# Fitting a minibinder to phosphoglycolate phosphatase

A tryptophan sits on a helix of phosphoglycolate phosphatase, with arginines close by and a mostly nonpolar loop alongside. This patch is the target site for our 69-residue minibinder.

Target sequence: MIVFDLDGTLVDSREHILNYNRDLFRWLGRPFPEQDAELFYTLDRHALEQRFFDEDLVRVAQFRERDPYLDRLSEIRPLSGALELLSSLRQRGIALALWTNRGPSTKPLLAQLGWEGLFDIVLHADMAVPSKPSPDGARWIASRWELAPADLLFVGDSAVDREAARLAGCAFVQCAQVSPPLPQATSLPTLQAVGDYVARWLRGDRADYNEEHHASA

Starting binder: SDDEEEFWELLFILIEMALENGDLSLLIYLAKAFVAVENGLMSYEDFKELLKMMKDDYKKKYGDDDDDN

Computed backbone of the complex, before any changes:
Amino acid sequence: MIVFDLDGTLVDSREHILNYNRDLFRWLGRPFPEQDAELFYTLDRHALEQRFFDEDLVRVAQFRERDPYLDRLSEIRPLSGALELLSSLRQRGIALALWTNRGPSTKPLLAQLGWEGLFDIVLHADMAVPSKPSPDGARWIASRWELAPADLLFVGDSAVDREAARLAGCAFVQCAQVSPPLPQATSLPTLQAVGDYVARWLRGDRADYNEEHHASA
Amino acid sequence: SDDEEEFWELLFILIEMALENGDLSLLIYLAKAFVAVENGLMSYEDFKELLKMMKDDYKKKYGDDDDDN
């Protein structure tokens, strides 16, 4: 089974997410913390609220009512190569899962993109499974498909994704198409290159991904 | 013998384990999962699979590997 992250891996949503949060901070009368920008597209909503909005939750709710995030989804575009990769894997009968820290907007976004039915399993942040970097999502996805975490390849873009895969004991490859390469990870510059890696992994080059990391001294 | 009976059996086992071990966090987790199903964010099948995973985790944490049934 191949497991995909959504934001920064399959869709180009970073600037969209940042602009929404910049508008929210402006509403609150607070400067946007540009040095922490990555957290806004890697953490789930609950973790963000605890870190940045704990004292402002009523005003945050007021902003979200006046300017719903769901009304902005039309600005989000697929990353180059995303549909081609997903369609190719589906045509080959490969099981696909989506594993995202995005909340309830996940399924509406998939519908808008015309990607309904591309994924056999969709796990998003408002399901009761703890969000990345917790490994529980990989364990739940594997169990749901009668697999072990070692039978999964997780395609993600962030340090949160890599840590979740490491804790779960599943294979990981980074799509570095819009994200900088992660240290100590296999990082590939395009989804086309990721597709080639996925094909190699499916052919049986997936054994002992941890030994590859140890042997690379 | 049906999926609904297995679901309720798993749920009651986990509730009992939580009570026996004083594990309030497990009870809160189960409540969150039930709310997610009620709100249409998880199916019963999704919840049943989560219960299986949780049972295995708590059996390893609080039980023996010798099948102490």

All structures and binding effects here are computed estimates that only experiments could confirm.

The binder's third helix lies against the target's Trp140, touching it through Asp46, Leu50 and Met53. The binder's Tyr29, Leu41 and Met42 meet the target's loop, which runs from His124 to Pro130. Each design makes swaps in the best binder so far, called the template. Positions above 120 always belong to the target.

## p.Asp46Glu, p.Met53Asp and p.Asp57Glu

Problem: Would you expect these swaps to loosen the binder's hold on the target?

Solution: Yes, it is predicted to loosen. In the template, Asp46 hydrogen-bonds to the Trp140 backbone and pairs with Arg144, Met53 rests on Asp136, Arg139 and Trp140, and Asp57 pairs with Arg139. The variant cannot be placed reliably. An acid at 53 may be unwelcome beside Asp136, but the swaps' effects cannot be separated.

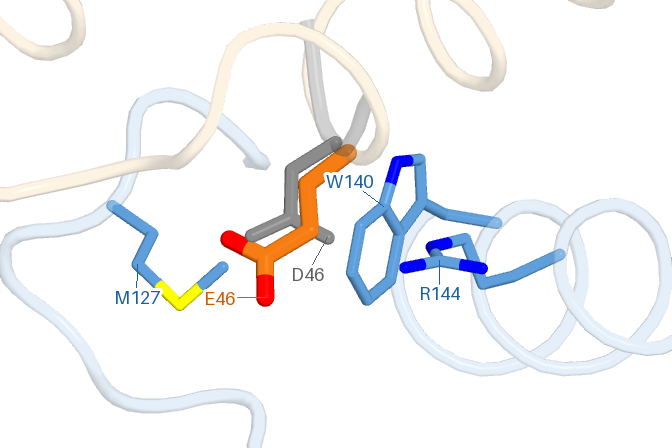
The p.Asp46Glu swap, overlaid on the template's pose near Trp140 and Arg144, with the old side chain gray, the new one orange and target residues blue. Here and below, any dashes link polar atoms that lie close in one sampled model; some don't hold up in repeat predictions, and the text doesn't count them.

## p.Met42Gln

Problem: Does the binder bind better with p.Met42Gln?

Solution: No, the prediction is worse. Met42, in a binder loop, nestles against the target's Met127 and Ala128. With glutamine, no dependable binding arrangement emerges. The two side chains have similar reach, so the polar amide probably suits this greasy spot less well.

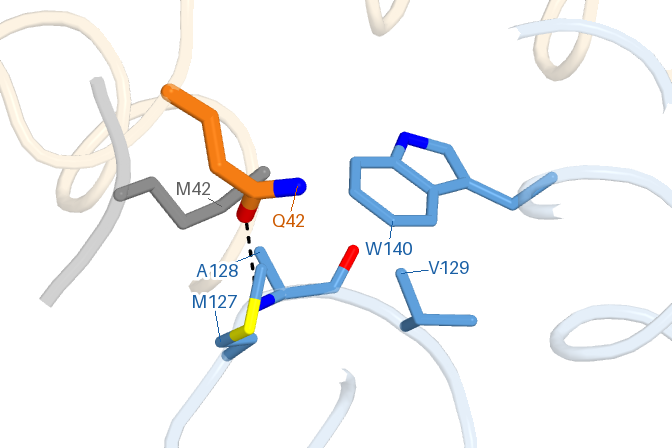
The p.Met42Gln swap beside the target's Met127, Ala128 and Trp140.

## p.Glu45Pro and p.Asp57Leu

Problem: If we introduce these swaps, should we expect improvement?

Solution: No, expect a decline. Glu45 only grazes Arg144, while Asp57 forms a salt bridge with Arg139. Proline may disturb the third helix, and leucine cannot pair with a charge. Either could account for the variant's uncertain placement.

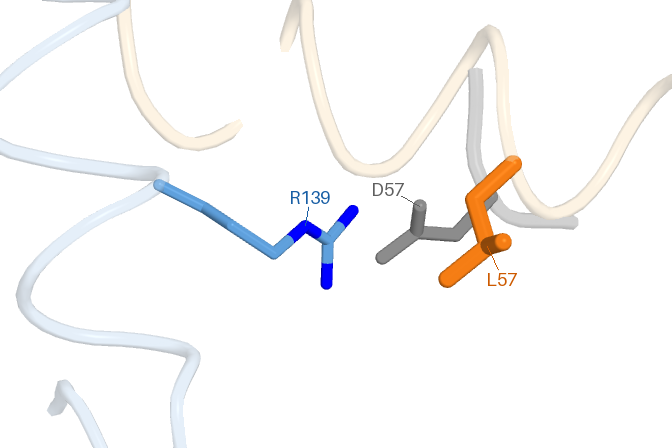
The p.Asp57Leu swap, overlaid on the template's pose by the target's Arg139.

## p.Leu50Phe

Problem: Which binds more tightly, the p.Leu50Phe variant or the template?

Solution: The template is predicted to. Leu50 reaches from the third helix to Ala128, Val129 and Trp140, where the target's loop and helix meet. Phenylalanine is also hydrophobic, yet leaves the complex poorly defined, suggesting that this niche is selective about shape.

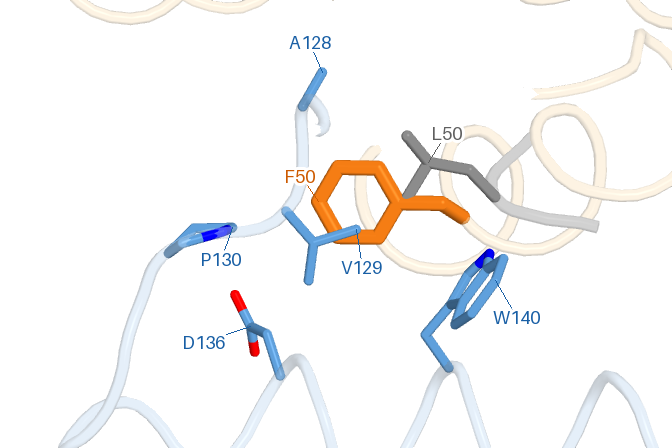
The p.Leu50Phe swap among the target's Ala128, Val129 and Trp140.

## p.Ala33Leu

Problem: Is the p.Ala33Leu variant a poorer binder than the template?

Solution: Yes, it is modelled as poorer. Ala33, on the second helix, just brushes the target's Ala128. Leucine gives no trustworthy pose, perhaps because there is little room for a larger side chain.

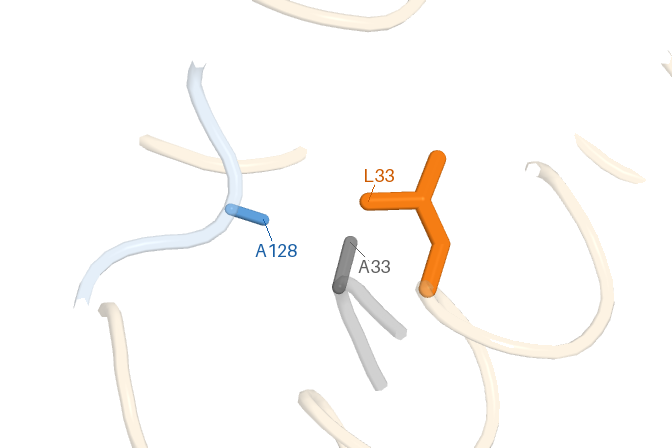
The p.Ala33Leu swap next to the target's Ala128.

## p.Leu41Met and p.Asp57Asn

Problem: Do these swaps leave affinity intact?

Solution: No, predicted affinity drops. The binder's loop residue Leu41 leans on Asp126, and Asp57 pairs with Arg139. Asparagine keeps aspartate's shape but loses its charge, a plausible cost. With methionine arriving too and the docking unresolved, the cause stays open.

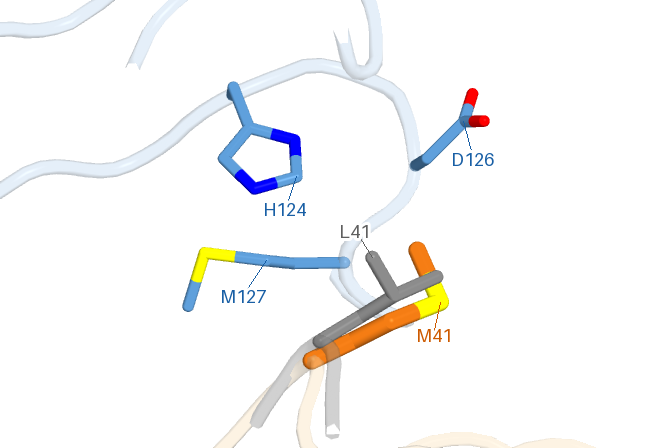
The p.Leu41Met swap, overlaid on the template's pose near His124, Asp126 and Met127.

## p.Phe47Leu and p.Tyr58Glu

Problem: Would you expect these swaps to loosen the hold?

Solution: No, it is predicted to tighten. Neither original side chain, both on the third helix, touches the target consistently. Leu47 now skims Ala128, while Glu58 makes no lasting contact. Elsewhere, the binder's Lys32 settles against Ala128 and Met42 reaches Trp140, although Glu49 stops packing against Ser143.

The binder may be seating itself a little differently, but neither swap can take sole credit. Both enter the template.

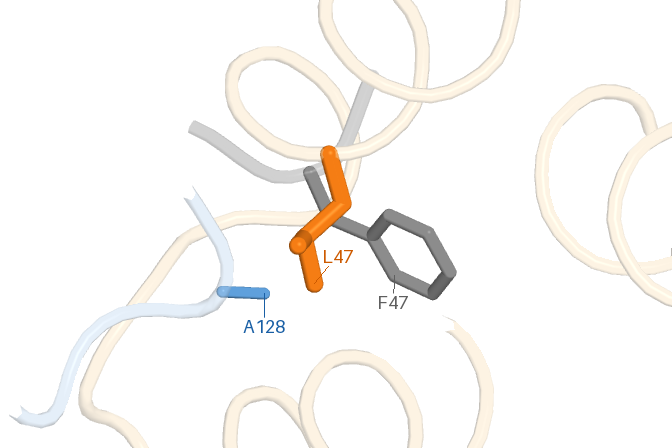
The p.Phe47Leu swap near the target's Ala128.

## p.Lys32Tyr and p.Glu49His

Problem: Does the binder bind better with this pair?

Solution: No, the prediction is about the same. On the second helix, Tyr32 has only a glancing contact with Ala128, where lysine packed. On the third, His49 keeps glutamate's contact with Arg144 and hydrogen bond to Ser143, while also packing against that serine and bonding to its backbone. Gains and losses may cancel, and the template stays.

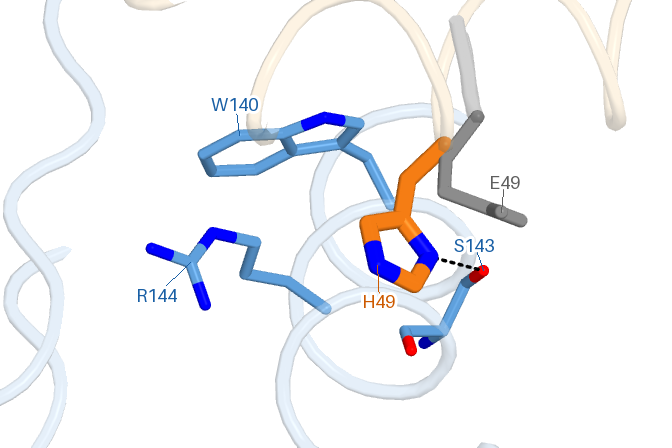
The p.Glu49His swap beside the target's Trp140, Ser143 and Arg144.

## p.Asp57Glu

Problem: If we introduce p.Asp57Glu alone, should we expect improvement?

Solution: No, expect a decline. Asp57 pairs with Arg139 but also lies near the target's like-charged Asp136. The longer glutamate keeps the salt bridge and escapes that neighbor, which sounds helpful. The contacts do not explain this result.

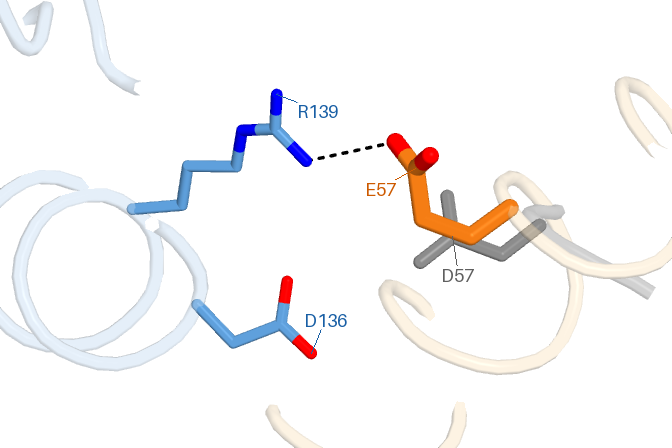
The p.Asp57Glu swap by the target's Asp136 and Arg139.

## p.Glu49Ile

Problem: Which binds more tightly, the p.Glu49Ile variant or the template?

Solution: The variant, by a large predicted margin. Glu49 hydrogen-bonds to Ser143 and lies against Arg144. Isoleucine gives up the hydrogen bond but packs against Trp140, Ser143 and Arg144. The binder's Glu45 also loses its packing and salt bridge with Arg144.

Covering the tryptophan ring and the arginine's hydrocarbon stem seems to be worth more than those polar links. Ile49 joins the template.

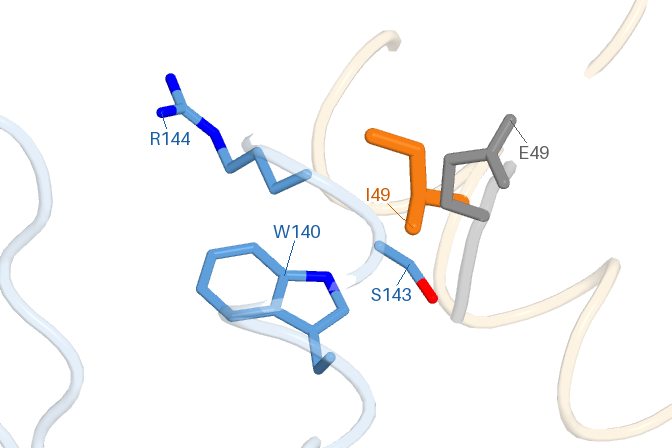
The p.Glu49Ile swap against the target's Trp140, Ser143 and Arg144.

## p.Met42Phe, p.Ile49Val and p.Met54Ser

Problem: Is this variant a poorer binder than the template?

Solution: Yes, it is modelled as far poorer. Met42 and Ile49 both contact Trp140, while Met54, on the third helix, lightly touches Ala128. The variant finds no convincing fit. A rigid ring at 42, shorter reach at 49 and lost hydrophobic bulk at 54 could each contribute.

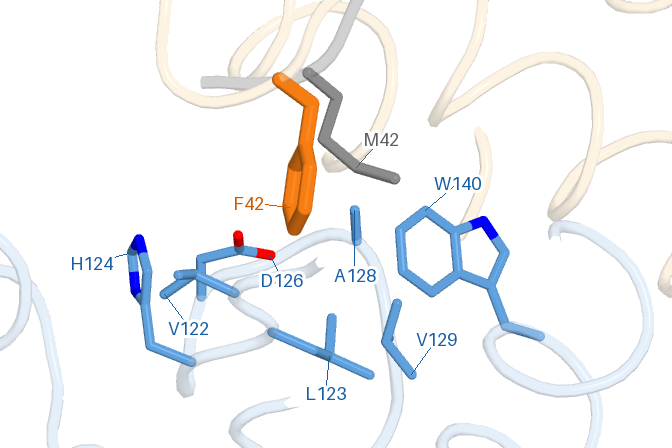
The p.Met42Phe swap near the target's His124, Ala128, Val129 and Trp140.

## p.Leu50Arg and p.Met54Ala

Problem: Do these swaps leave affinity intact?

Solution: No, predicted affinity drops steeply, and the binder's position becomes uncertain. Arginine brings a long, charged side chain to Leu50's nonpolar niche among Ala128, Val129 and Trp140. That is the likelier problem, though trimming Met54, which brushes Ala128, may matter too.

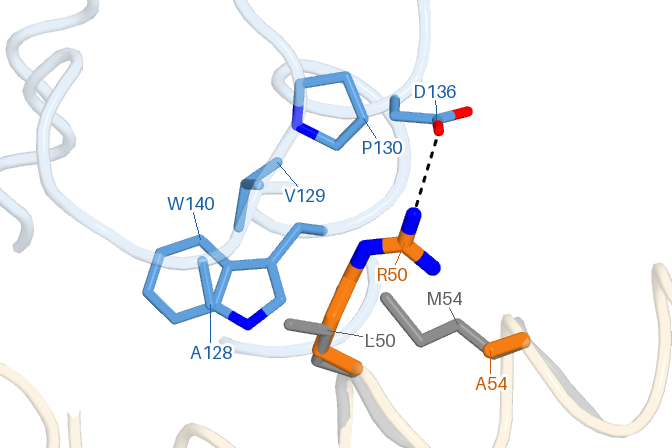
The p.Leu50Arg and p.Met54Ala swaps near the target's Ala128, Val129 and Trp140.

## p.Met42Gln and p.Met54Trp

Problem: Would you expect this pair to loosen the hold?

Solution: Yes, it is predicted to loosen. Gln42 keeps contact with Met127 and hydrogen-bonds to the Ala128 backbone, but loses methionine's packing on Ala128 and Trp140. Trp54 trades a faint touch on Ala128 for packing on Pro130 and a hydrogen bond to Asp136. The binder's Leu41 also leaves Asp126. The new hydrogen bonds apparently do not repay the lost packing.

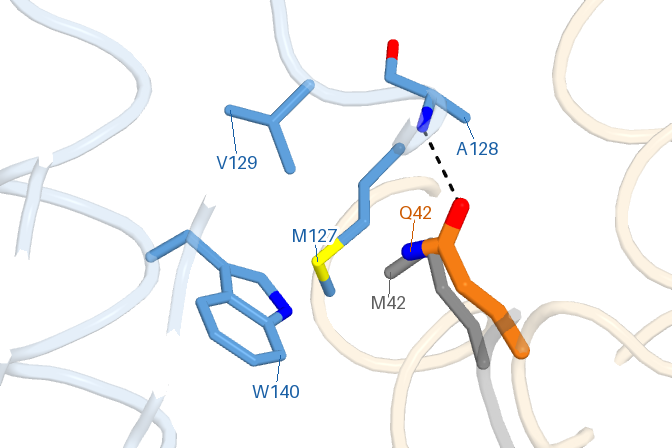
The p.Met42Gln swap among the target's Met127, Ala128, Val129 and Trp140.

## p.Lys32Arg

Problem: Does the binder bind better with p.Lys32Arg?

Solution: No, the prediction is about the same. Arginine rests on Ala128 as lysine does, and adds hydrogen bonds to the backbone of Ala125 and Met127. Such bonds may merely replace ones made with water. The template keeps Lys32.

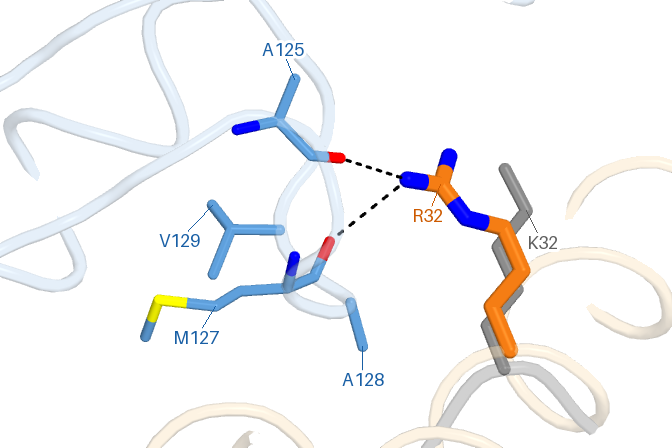
The p.Lys32Arg swap beside the target's Ala125, Met127 and Ala128.

## p.Leu41Ile and p.Met42Gln

Problem: If we introduce these neighboring swaps, should we expect improvement?

Solution: No, expect a large decline. Ile41 contacts Met127 in place of Asp126. Gln42 again touches Met127 and bonds to the Ala128 backbone, giving up the packing on Ala128 and Trp140. Glutamine's earlier showings make it the main suspect, but the swaps may interact.

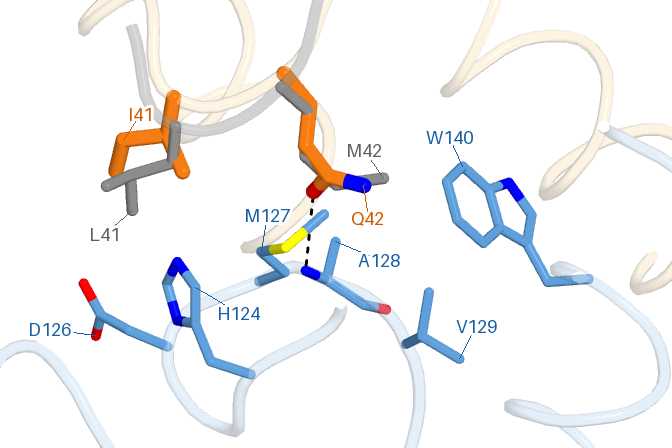
The p.Leu41Ile and p.Met42Gln swaps near the target's Asp126, Met127, Ala128 and Trp140.

## p.Ile13Lys, p.Val37Ala and p.Leu41Ile

Problem: Which binds more tightly, this variant or the template?

Solution: The variant is predicted to. With Met42 still beside it, Ile41 keeps leucine's contact with Asp126 and also reaches Met127. Positions 13 and 37, on the first and second helices, have no consistent target contact before or after. The broader loop packing may help, but indirect effects from the other swaps are possible. All three are carried forward.

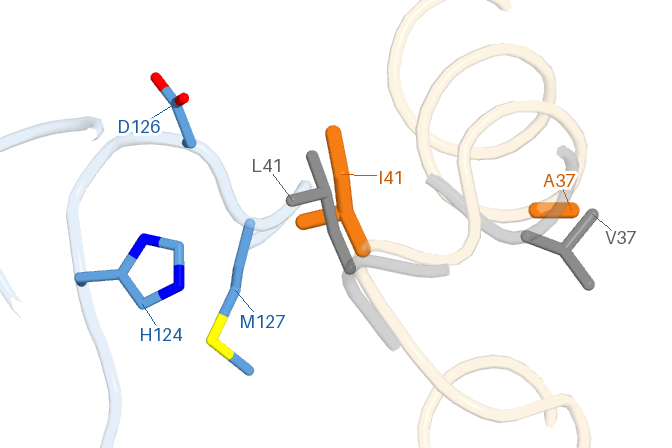
The p.Leu41Ile and p.Val37Ala swaps, shown with the target's His124, Asp126 and Met127.

## The resulting binder

The best design carries p.Ile13Lys, p.Val37Ala, p.Leu41Ile, p.Phe47Leu, p.Glu49Ile and p.Tyr58Glu. It is predicted to bind far better than the starting binder, with a confidently modelled interface.

Final binder: SDDEEEFWELLFKLIEMALENGDLSLLIYLAKAFVAAENGIMSYEDLKILLKMMKDDEKKKYGDDDDDN

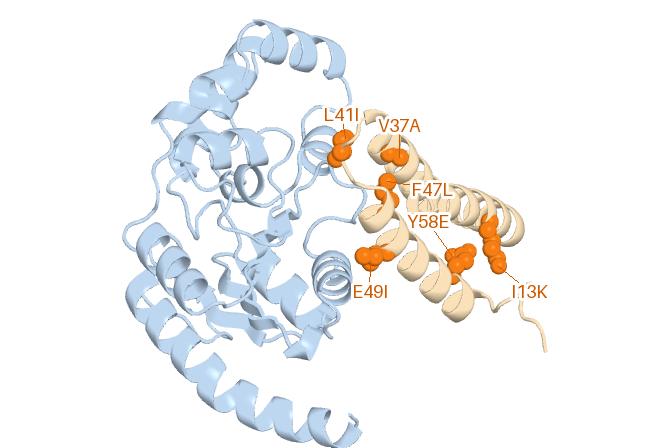
The final complex, with the target pale blue, the binder pale orange and side chains that differ from the start as orange spheres.

## What this target wants

The predictions favor hydrophobic cover around the target's Trp140, supplied by the binder's Met42, Ile49, Leu50 and Met53. Isoleucine at 49 is the clearest gain from a lone swap. Along the target's loop, they favor a design with Ile41 against Asp126 and Met127, Tyr29 against Pro130, and lysine or arginine at 32 against Ala128.

Short acids flank this cluster, with Asp46 pairing with Arg144 and Asp57 with Arg139. Glutamate fares worse at 57, while Asp46 and Met53 are only ever changed alongside other swaps, so their requirements are less certain.

The predictions argue against glutamine at 42, extra bulk at 33 and phenylalanine at 50, and probably against a charge at 50. Above all, they favor well-fitted nonpolar packing around the tryptophan over additional hydrogen bonds.